The target is thiamine-phosphate synthase from Bacilli.

Target sequence: MKDTLKLYFVCGTVDCSRKNILTVVEEALQAGITLFQFREKGFTALQGKEKIAMAKQLQILCKQYQVPFIIDDDIDLVELIDADGLHIGQNDLPVDEARRRLPDKIIGLSVSTMDEYQKSQLSVVDYIGIGPFNPTQSKADAKPAVGNRTTKAVREINQDIPIVAIGGITSDFVHDIIESGADGIAVISAISKANHIVDATRQLRYEVEKALVNRQKHSDVIK

Starting binder: GYTHFERLLRKMENYPDYYKDEKEVLALKDYIEENADKMSNDEYIEKVDKFEDMMPKVYDKAEQ

In silico complex, binder last:
């Protein structure tokens, strides 16, 4: 699971500017995202049959690149189209109920604080998303920024749980995020609204890989 | 599928009576449509965000 979290692209139709979401996601897939989440929320969000149809098209694209396809919140849609997984927050469906309905699928949970970490049934999830790292405009209801504090605190007691950092991340933060113990980054507008999606995606993937290599070299030298 | 601006336009077109007298919103819509190809990405994103912020929000009953 840790290798799958390296570059986690989160996108809905609201996040796309000049190019439609299918074009944006295909360019990001070509450029080396490792995980994709369809997050379709807001005033302009696709509903009903249109949402299902878009999800199916994105699923086909992700499968062509062997990238897992995650749906935000909508467990019924995961079941309907046989998506690869579900991502949910603290105020959504309880994770034990999600696992009962989806015994063999990827389940991710948003965790902002050590209190949320300690209270959550993390034995039934495959990864946690920790954020927001910075203040962000990509989520209308974003919680207060936590920087690297929660990731560091979790890594003091759990080296094994897969962690992806999310919220207002740009390439200049990637080194410190990975050194703090995250296995990857999740981004929305850093890819979806970039002037050149392929270049922005490749740069982010390069910074993650470079930081992971540096982290491992430090571990090997200390030994 | 459609861009965010095109999705906003579809919302506006579904409720013409809500928007017919929103002269500033309609003027910005026309400006974006006429000038999109001349804008930088940052300018385009800023104008579309402003357009969305100025639009009165109306939801279909099925979206409740």
């Amino acid at each position: 699971m840790k290798d799958t979290l390296k570059l986690y692209f989160v996108c809905g139709t609201v996040d796309c500017s000049r190019k439609n979401i299918l074009t944006v996601v295909e360019e990001a897939l070509q450029a080396g995202i490792t995980l994709f989440q369809f997050r379709e929320k807001g005033f302009t969000a696709l509903q009903g049959k249109e949402k299902i149809a878009m999800a199916k098209q994105l699923q086909i694209l992700c499968k062509q690149y062997q990238v897992p396809f995650i749906i935000d919140d909508d467990i019924d849609l995961v079941e309907l189209i046989d998506a690869d997984g579900l991502h949910i927050g603290q105020n959504d469906l309880p994770v034990d109920e999600a696992r009962r309905r989806l015994p063999d699928k990827i389940i991710g949970l948003s965790v902002s604080t050590m209190d949320e970490y300690q209270k959550s049934q993390l034995s039934v999830v495959d990864y946690i998303g920790i954020g927001p790292f910075n203040p962000t405009q990509s989520k209308a209801d974003a919680k207060p920024a936590v920087g690297n504090r929660t990731t560091k605190a979790v890594r003091e007691i759990n080296q094994d749980i897969p962690i992806v950092a999310i919220g207002g991340i740009t390439s200049d933060f990637v080194h410190d995020i990975i050194e703090s113990g995250a296995d990857g980054i999740a981004v929305i507008s850093a890819i979806s609204k970039a002037n050149h999606i392929v270049d922005a995606t490749r740069q982010l993937r390069y910074e993650v890989e470079k930081a992971l290599v540096n982290r491992q070299k430090h571990s090997d030298v200390i030994k | 599928g459609y861009t965010h601006f095109e999705r906003l336009l579809r919302k506006m077109e579904n409720y013409p009576d809500y928007y017919k007298d929103e002269k500033e919103v309609l003027a910005l819509k026309d400006y974006i449509e006429e000038n999109a190809d001349k804008m930088s990405n940052d300018e385009y994103i800023e104008k579309v965000d402003k357009f969305e912020d100025m639009m009165p929000k109306v939801y279909d009953k099925a979206e409740q």

All structures and outcomes described here are computed predictions, and none has been checked in the laboratory.

## Design 1: Asn41 and Glu63

The binder mutations Asn41→Thr and Glu63→Tyr, both in helix 3, are together predicted to destabilize the complex severely. In the starting binder, Asn41 hydrogen-bonds to target Arg18 and Asn195, while Glu63 rests against target Gln47. The variant cannot be placed reliably on the target, so its contacts are unknown. Threonine may be too short to reach asparagine's partners, but either mutation could be responsible. The starting binder remains the current lead.

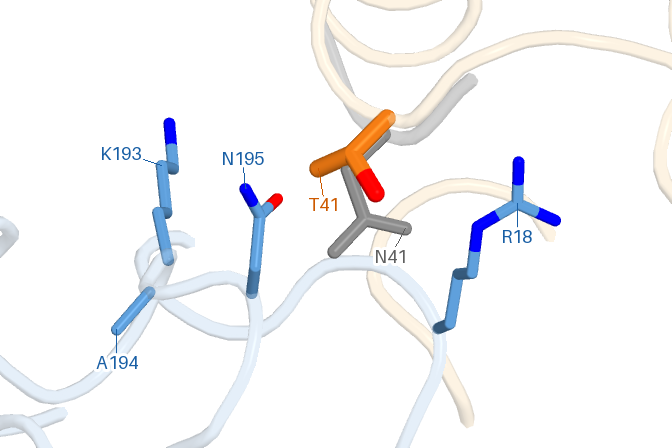
Binder Asn41→Thr, overlaid on the earlier pose, with the old side chain gray, the new one orange, and target Arg18, Lys193, Ala194 and Asn195 blue. These views use one predicted model apiece and draw its polar contacts as dashes; only those that persist from model to model count as bonds in the text.

## Design 2: Pro56

On its own, Pro56→Glu is predicted to stabilize the complex greatly. The proline has no consistent contact with the target, whereas glutamate lies against target Phe43. Proline also lacks the backbone NH needed for helical hydrogen bonding, so removing it probably lets helix 3 settle better beside that aromatic ring. This design becomes the current lead.

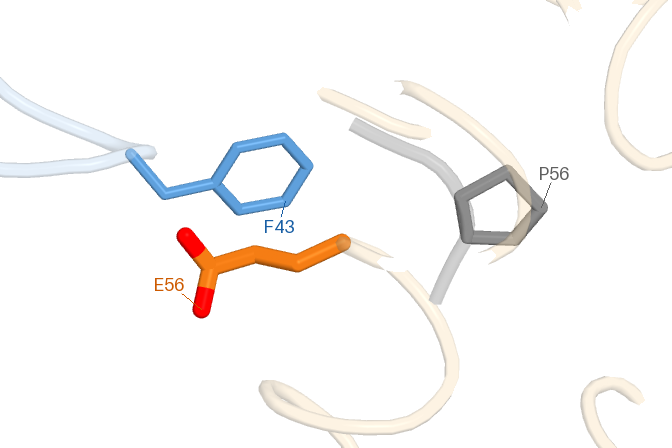
Binder Pro56→Glu beside target Phe43, with the old binder overlaid on the new pose.

## Design 3: His4 and Tyr59

Combining His4→Tyr with Tyr59→Phe is expected to hurt badly, and neither is kept. Binder His4, in helix 1, touches target Val14 and hydrogen-bonds to its backbone. Tyrosine keeps the contact but loses the bond, and neighboring Thr3 loses touch with target Lys19. In helix 3, Phe59 meets target Phe43 as tyrosine does. Position 4 is therefore the likelier cause, perhaps because a larger ring fits poorly there.

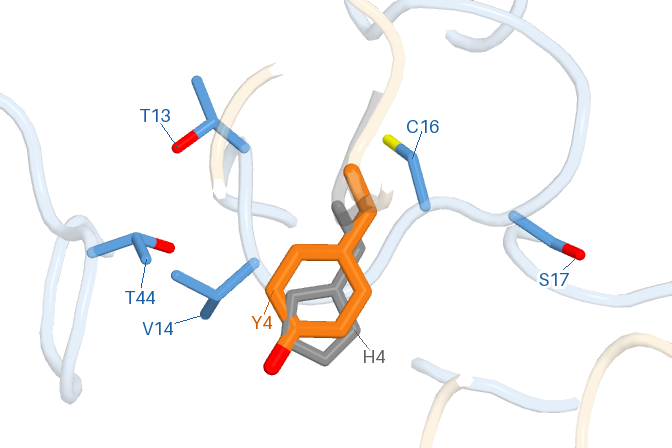
Binder His4→Tyr among target Thr13, Val14, Cys16, Ser17 and Thr44.

## Design 4: Lys11 and Met39

With Lys11→Ser and Met39→Gln, the prediction is a strongly destabilized complex. Binder Lys11 reaches from helix 1 to lie along target Phe43 and hydrogen-bond to its backbone, while the loop residue Met39 bonds through its own backbone to target Arg18. No dependable arrangement emerges for the variant. Serine probably cannot reach far enough to replace lysine, though the glutamine may also contribute. The current lead stands.

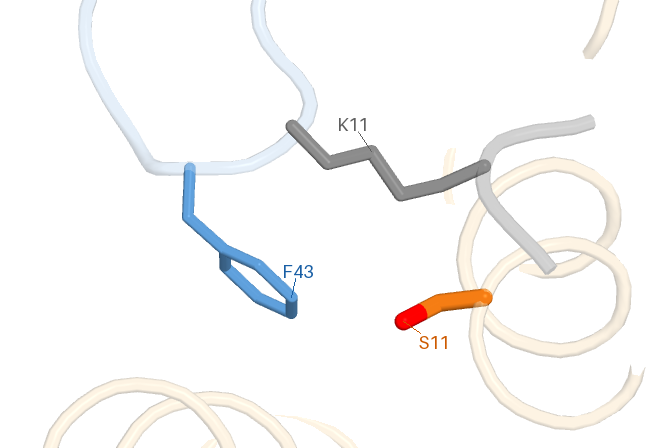
Binder Lys11→Ser next to target Phe43.

## Design 5: Glu46 and Glu56

The helix 3 mutations Glu46→Ala and Glu56→Lys are together expected to help. Binder position 46 has no lasting target contact before or after, and lysine at 56 leans on target Phe43 just as glutamate does. Farther away, binder Tyr2 gains a contact with target Thr13 and binder His4 a backbone hydrogen bond to it, while binder Thr3 leaves target Arg18. The contacts at the mutated sites do not explain the gain, although alanine's preference for helices might. Both mutations enter the current lead.

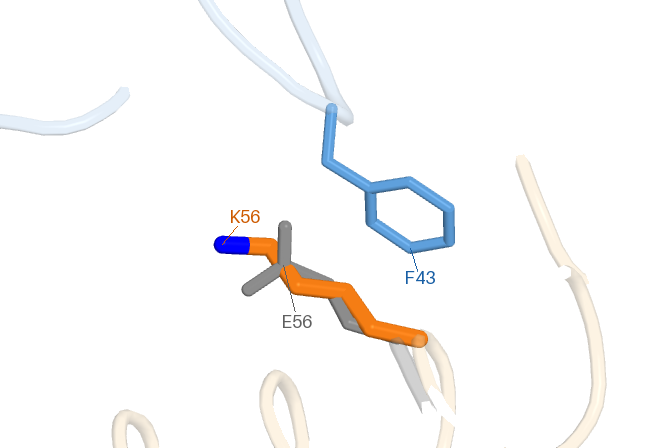
Binder Glu56→Lys alongside target Phe43.

## Design 6: Arg7 and Tyr44

Arg7→Lys paired with Tyr44→Gly is predicted to destabilize the complex sharply. From helix 1, binder Arg7 contacts target Thr13, Thr44 and Leu46 and hydrogen-bonds to the Thr44 backbone. The binder's own residue 44, a tyrosine in helix 3, sits against target Arg18. The variant's placement is uncertain. Glycine removes the ring and may loosen the helix, but its effect cannot be separated from that of lysine. Neither mutation carries forward.

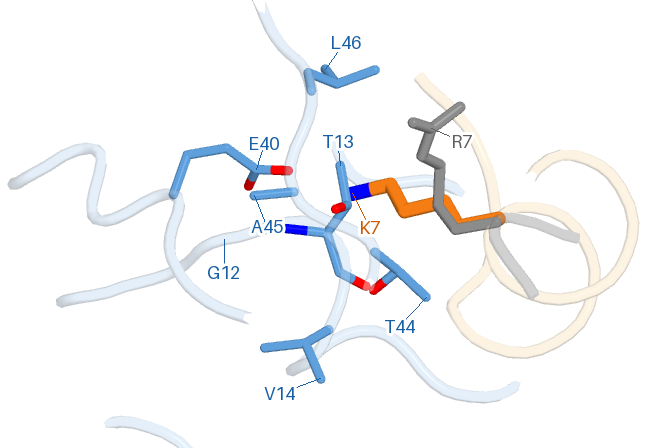
Binder Arg7→Lys, overlaid on the earlier pose, with target Gly12, Thr13, Val14, Glu40, Thr44, Ala45 and Leu46.

## Design 7: His4 and Tyr44

Introducing His4→Asn and Tyr44→Phe is expected to hurt considerably, leaving the current lead unchanged. Binder Asn4 retains the contact with target Val14 and the backbone bond to Cys16, and adds a hydrogen bond to target Thr44, but loses the backbone bond to target Thr13. Binder Phe44 touches target Ser17 as well as Arg18. Meanwhile, binder Tyr2 comes away from target Thr13, Leu46 and Met54. These losses near the N-terminus may outweigh the gains, which include a salt bridge from binder Asp49 to target Lys193.

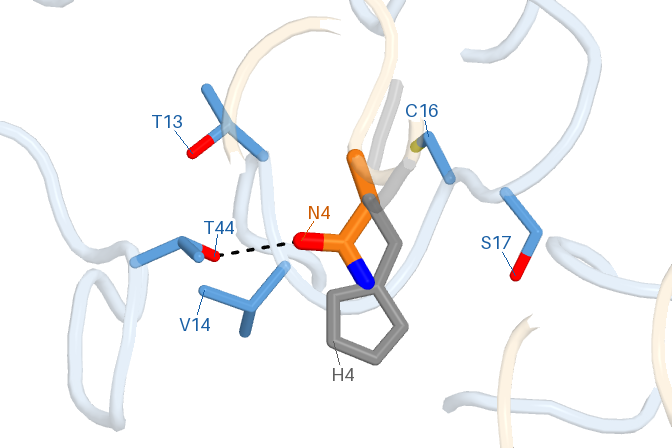
Binder His4→Asn with target Thr13, Val14, Cys16, Ser17 and Thr44.

## Design 8: Tyr44 and Lys56

For Tyr44→Lys with Lys56→Trp, a large destabilization is predicted. The replaced helix 3 residues contact target Arg18 and Phe43, respectively, and the variant's model is too uncertain to show what takes their place. Lysine may be repelled by the arginine, or tryptophan may crowd the phenylalanine. Both mutations are dropped.

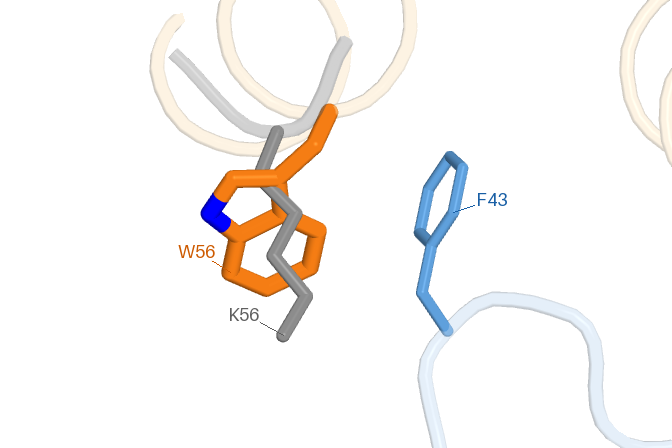
Binder Lys56→Trp near target Phe43.

## Design 9: Thr3 and Tyr44

Thr3→Phe and Tyr44→Asp are jointly expected to hurt a great deal. In the current lead, Thr3 in the N-terminal loop nestles against target Ser17 and Lys19, and binder Tyr44 meets target Arg18. The variant finds no reliable position. Aspartate could in principle pair with arginine, but it offers little packing surface and is a weak helix former, while phenylalanine may be too bulky for position 3. Neither is retained.

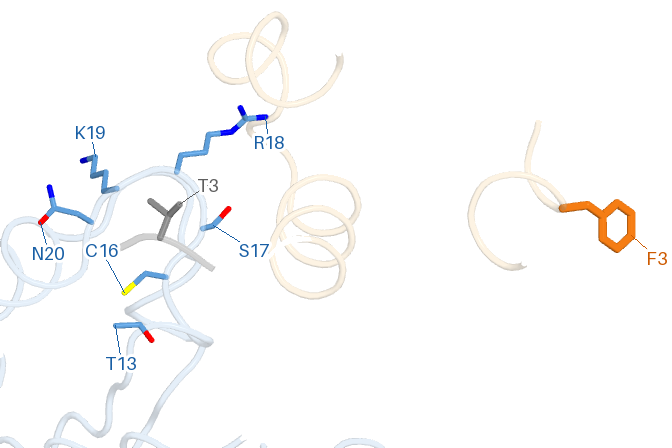
Binder Thr3→Phe, overlaid on the earlier pose, with target Thr13, Cys16, Ser17, Arg18, Lys19 and Asn20.

## Design 10: Arg7

The single mutation Arg7→Ile is predicted to destabilize the complex substantially. Isoleucine still touches target Thr13 and Thr44, but gives up the Leu46 contact and the hydrogen bond to the Thr44 backbone. Binder Tyr2 also separates from target Thr13, Leu46 and Met54, with only a contact between binder Thr3 and target Arg18 in return. The cost may come from these poorly compensated losses, or from placing a β-branched side chain in helix 1. The current lead is unchanged.

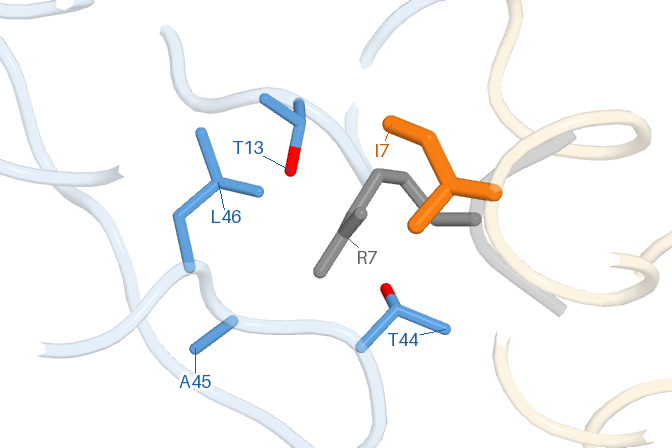
Binder Arg7→Ile facing target Thr13, Thr44, Ala45 and Leu46.

## Design 11: Ile45

In helix 3, Ile45→Glu is expected to hurt markedly and is not kept. Binder Ile45 lies against target Lys193. Glutamate preserves that contact, adds a salt bridge to the lysine and hydrogen-bonds to target Ser17. However, binder Asn41 trades its bond to the target Lys193 backbone for one to Arg18, and binder Tyr2 and Arg7 lose target Thr13. Stripping water from a carboxylate plausibly costs more here than the new polar contacts repay.

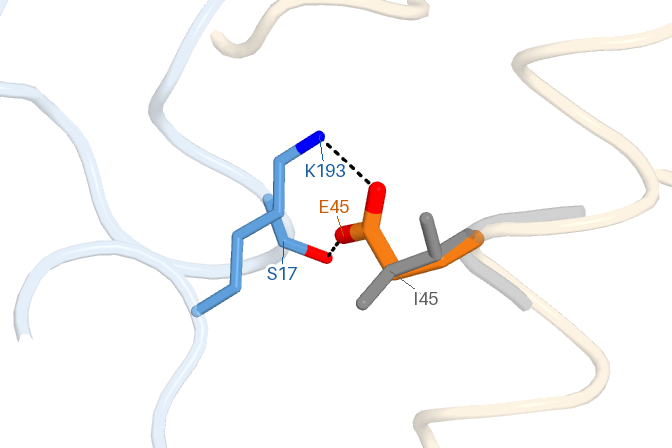
Binder Ile45→Glu with target Ser17 and Lys193.

## Design 12: Gly1 and Arg7

Together, Gly1→Met and Arg7→Leu are predicted to stabilize the complex. Where glycine has no persistent contact, binder Met1 reaches target Asn20, Leu22 and Met54, a partly hydrophobic patch suited to a flexible, nonpolar side chain. Binder Leu7 keeps target Thr13 and Thr44, but positions 2 and 7 lose the same contacts as with isoleucine in design 10. Methionine may make up for those losses, leucine may suit the helix better than isoleucine, or both. The pair carries forward as the current lead.

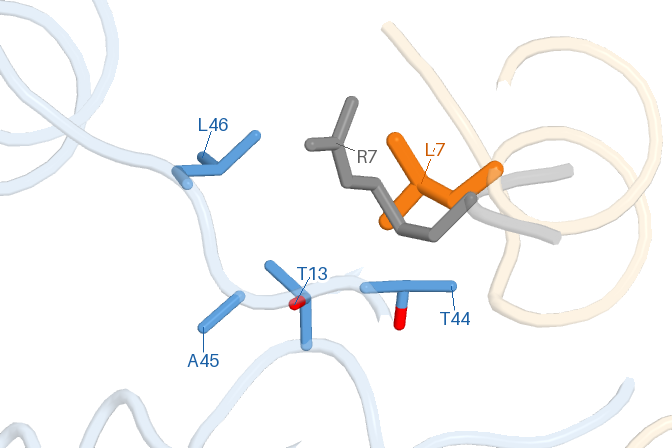
Binder Arg7→Leu facing target Thr13, Thr44, Ala45 and Leu46.

## Design 13: Lys56

Lys56→Glu is expected to make little difference, so the current lead keeps lysine. Both binder side chains rest on target Phe43, probably through their methylene groups, which would explain the indifference to charge. This supports proline removal as the source of the gain in design 2. It also points toward Glu46→Ala in design 5, although the surrounding sequence now differs.

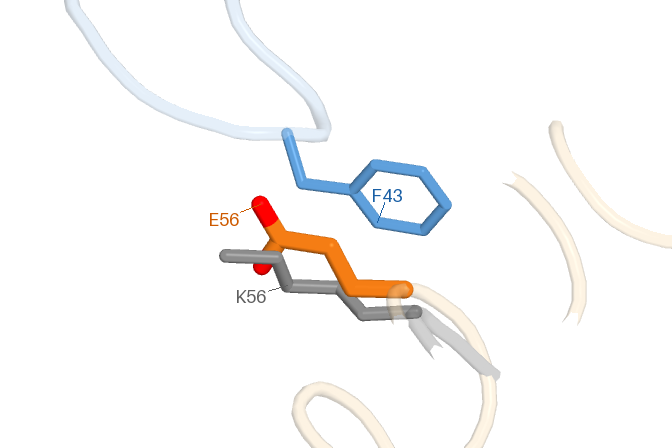
Binder Lys56→Glu beside target Phe43.

## Design 14: Met1

Met1→Ile leaves the predicted stability about the same. At the binder's N-terminus, isoleucine only grazes target Asn20, Leu22 and Met54. Elsewhere, binder His4 gains a hydrogen bond to the target Val14 backbone, and binder Asp49 forms a salt bridge with target Lys193. Either these offset the looser fit or close packing at position 1 is not essential. Methionine stays in the current lead.

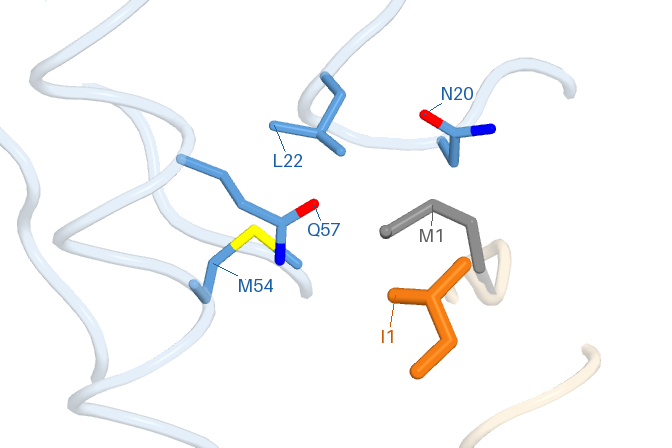
Binder Met1→Ile with target Asn20, Leu22, Met54 and Gln57.

## Design 15: Tyr59

Taken alone, Tyr59→Phe is expected neither to help nor to hurt appreciably. Either ring on binder helix 3 contacts target Phe43, so the hydroxyl appears dispensable. That strengthens the case against His4→Tyr in design 3, albeit in a different background. The current lead retains tyrosine.

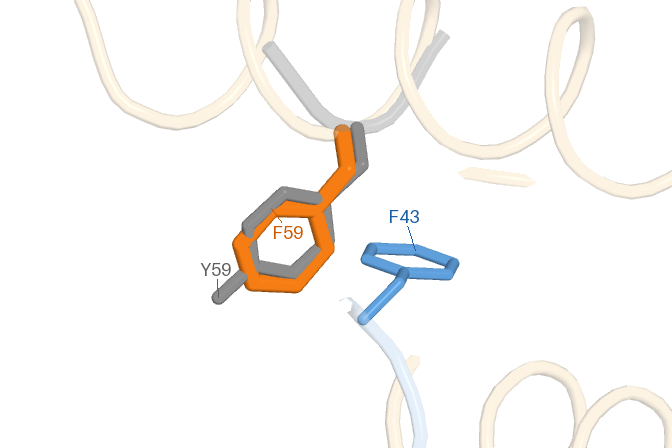
Binder Tyr59→Phe next to target Phe43.

## Design 16: Arg10 and Met55

The combination of Arg10→Lys and Met55→Arg is predicted to destabilize the complex heavily and is discarded. Binder Arg10 in helix 1 forms a salt bridge with target Glu50, and binder Met55 in helix 3 presses against target Phe43. The variant yields no trustworthy geometry. Lysine keeps the charge but has less reach, while arginine introduces a charge at a nonpolar contact, and either could account for the result.

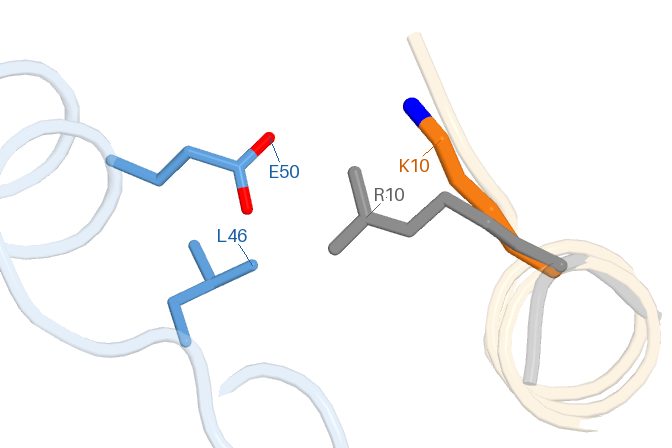
Binder Arg10→Lys, overlaid on the earlier pose, with target Leu46 and Glu50.

## The resulting binder

Design 12 is the best overall. Relative to the start it carries Gly1→Met, Arg7→Leu, Glu46→Ala and Pro56→Lys, which together are predicted to stabilize the complex greatly, and its interface is modelled with confidence.

Final binder: MYTHFELLLRKMENYPDYYKDEKEVLALKDYIEENADKMSNDEYIAKVDKFEDMMKKVYDKAEQ

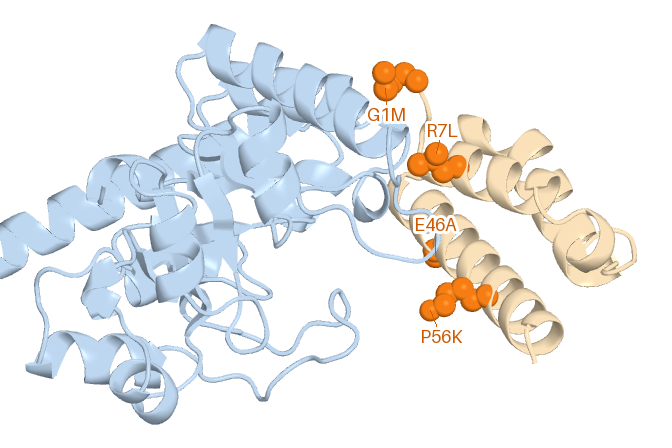
The whole final complex, with the target pale blue, the binder pale orange and the side chains that differ from the start as orange spheres.

## What this target wants

The predictions favor a binder that surrounds target Phe43 with nonpolar surface from helices 1 and 3. Binder Leu8, Met55 and Tyr59 supply it, along with the hydrocarbon portions of Lys11, Glu52 and Lys56. Position 59 accepts tyrosine or phenylalanine, and position 56 accepts lysine or glutamate but fares poorly with proline.

Along the binder's N-terminus and helix 1, the favored arrangement pairs methionine or isoleucine at position 1 with Leu7 against target Thr13 and Thr44. It keeps binder His4 on target Val14, binder Arg10 paired with target Glu50, and binder Lys11 bonded to the target Phe43 backbone. In helix 3, it keeps Asn41 for hydrogen bonds to target Lys193 and Asn195, Tyr44 against target Arg18, and the hydrophobic Ile45 against target Lys193. Binder Ala46 may support this helix without touching the target.

Besides Pro56, the clearest binder residues to avoid are glutamate at 45, despite its salt bridge, and isoleucine at 7, at least with glycine at position 1. Replacements at 3, 4, 10, 11, 39, 41, 44, 55 and 63 appear only in pairs predicted to hurt badly, so their individual costs remain uncertain, and the predictions favor keeping the existing residues there.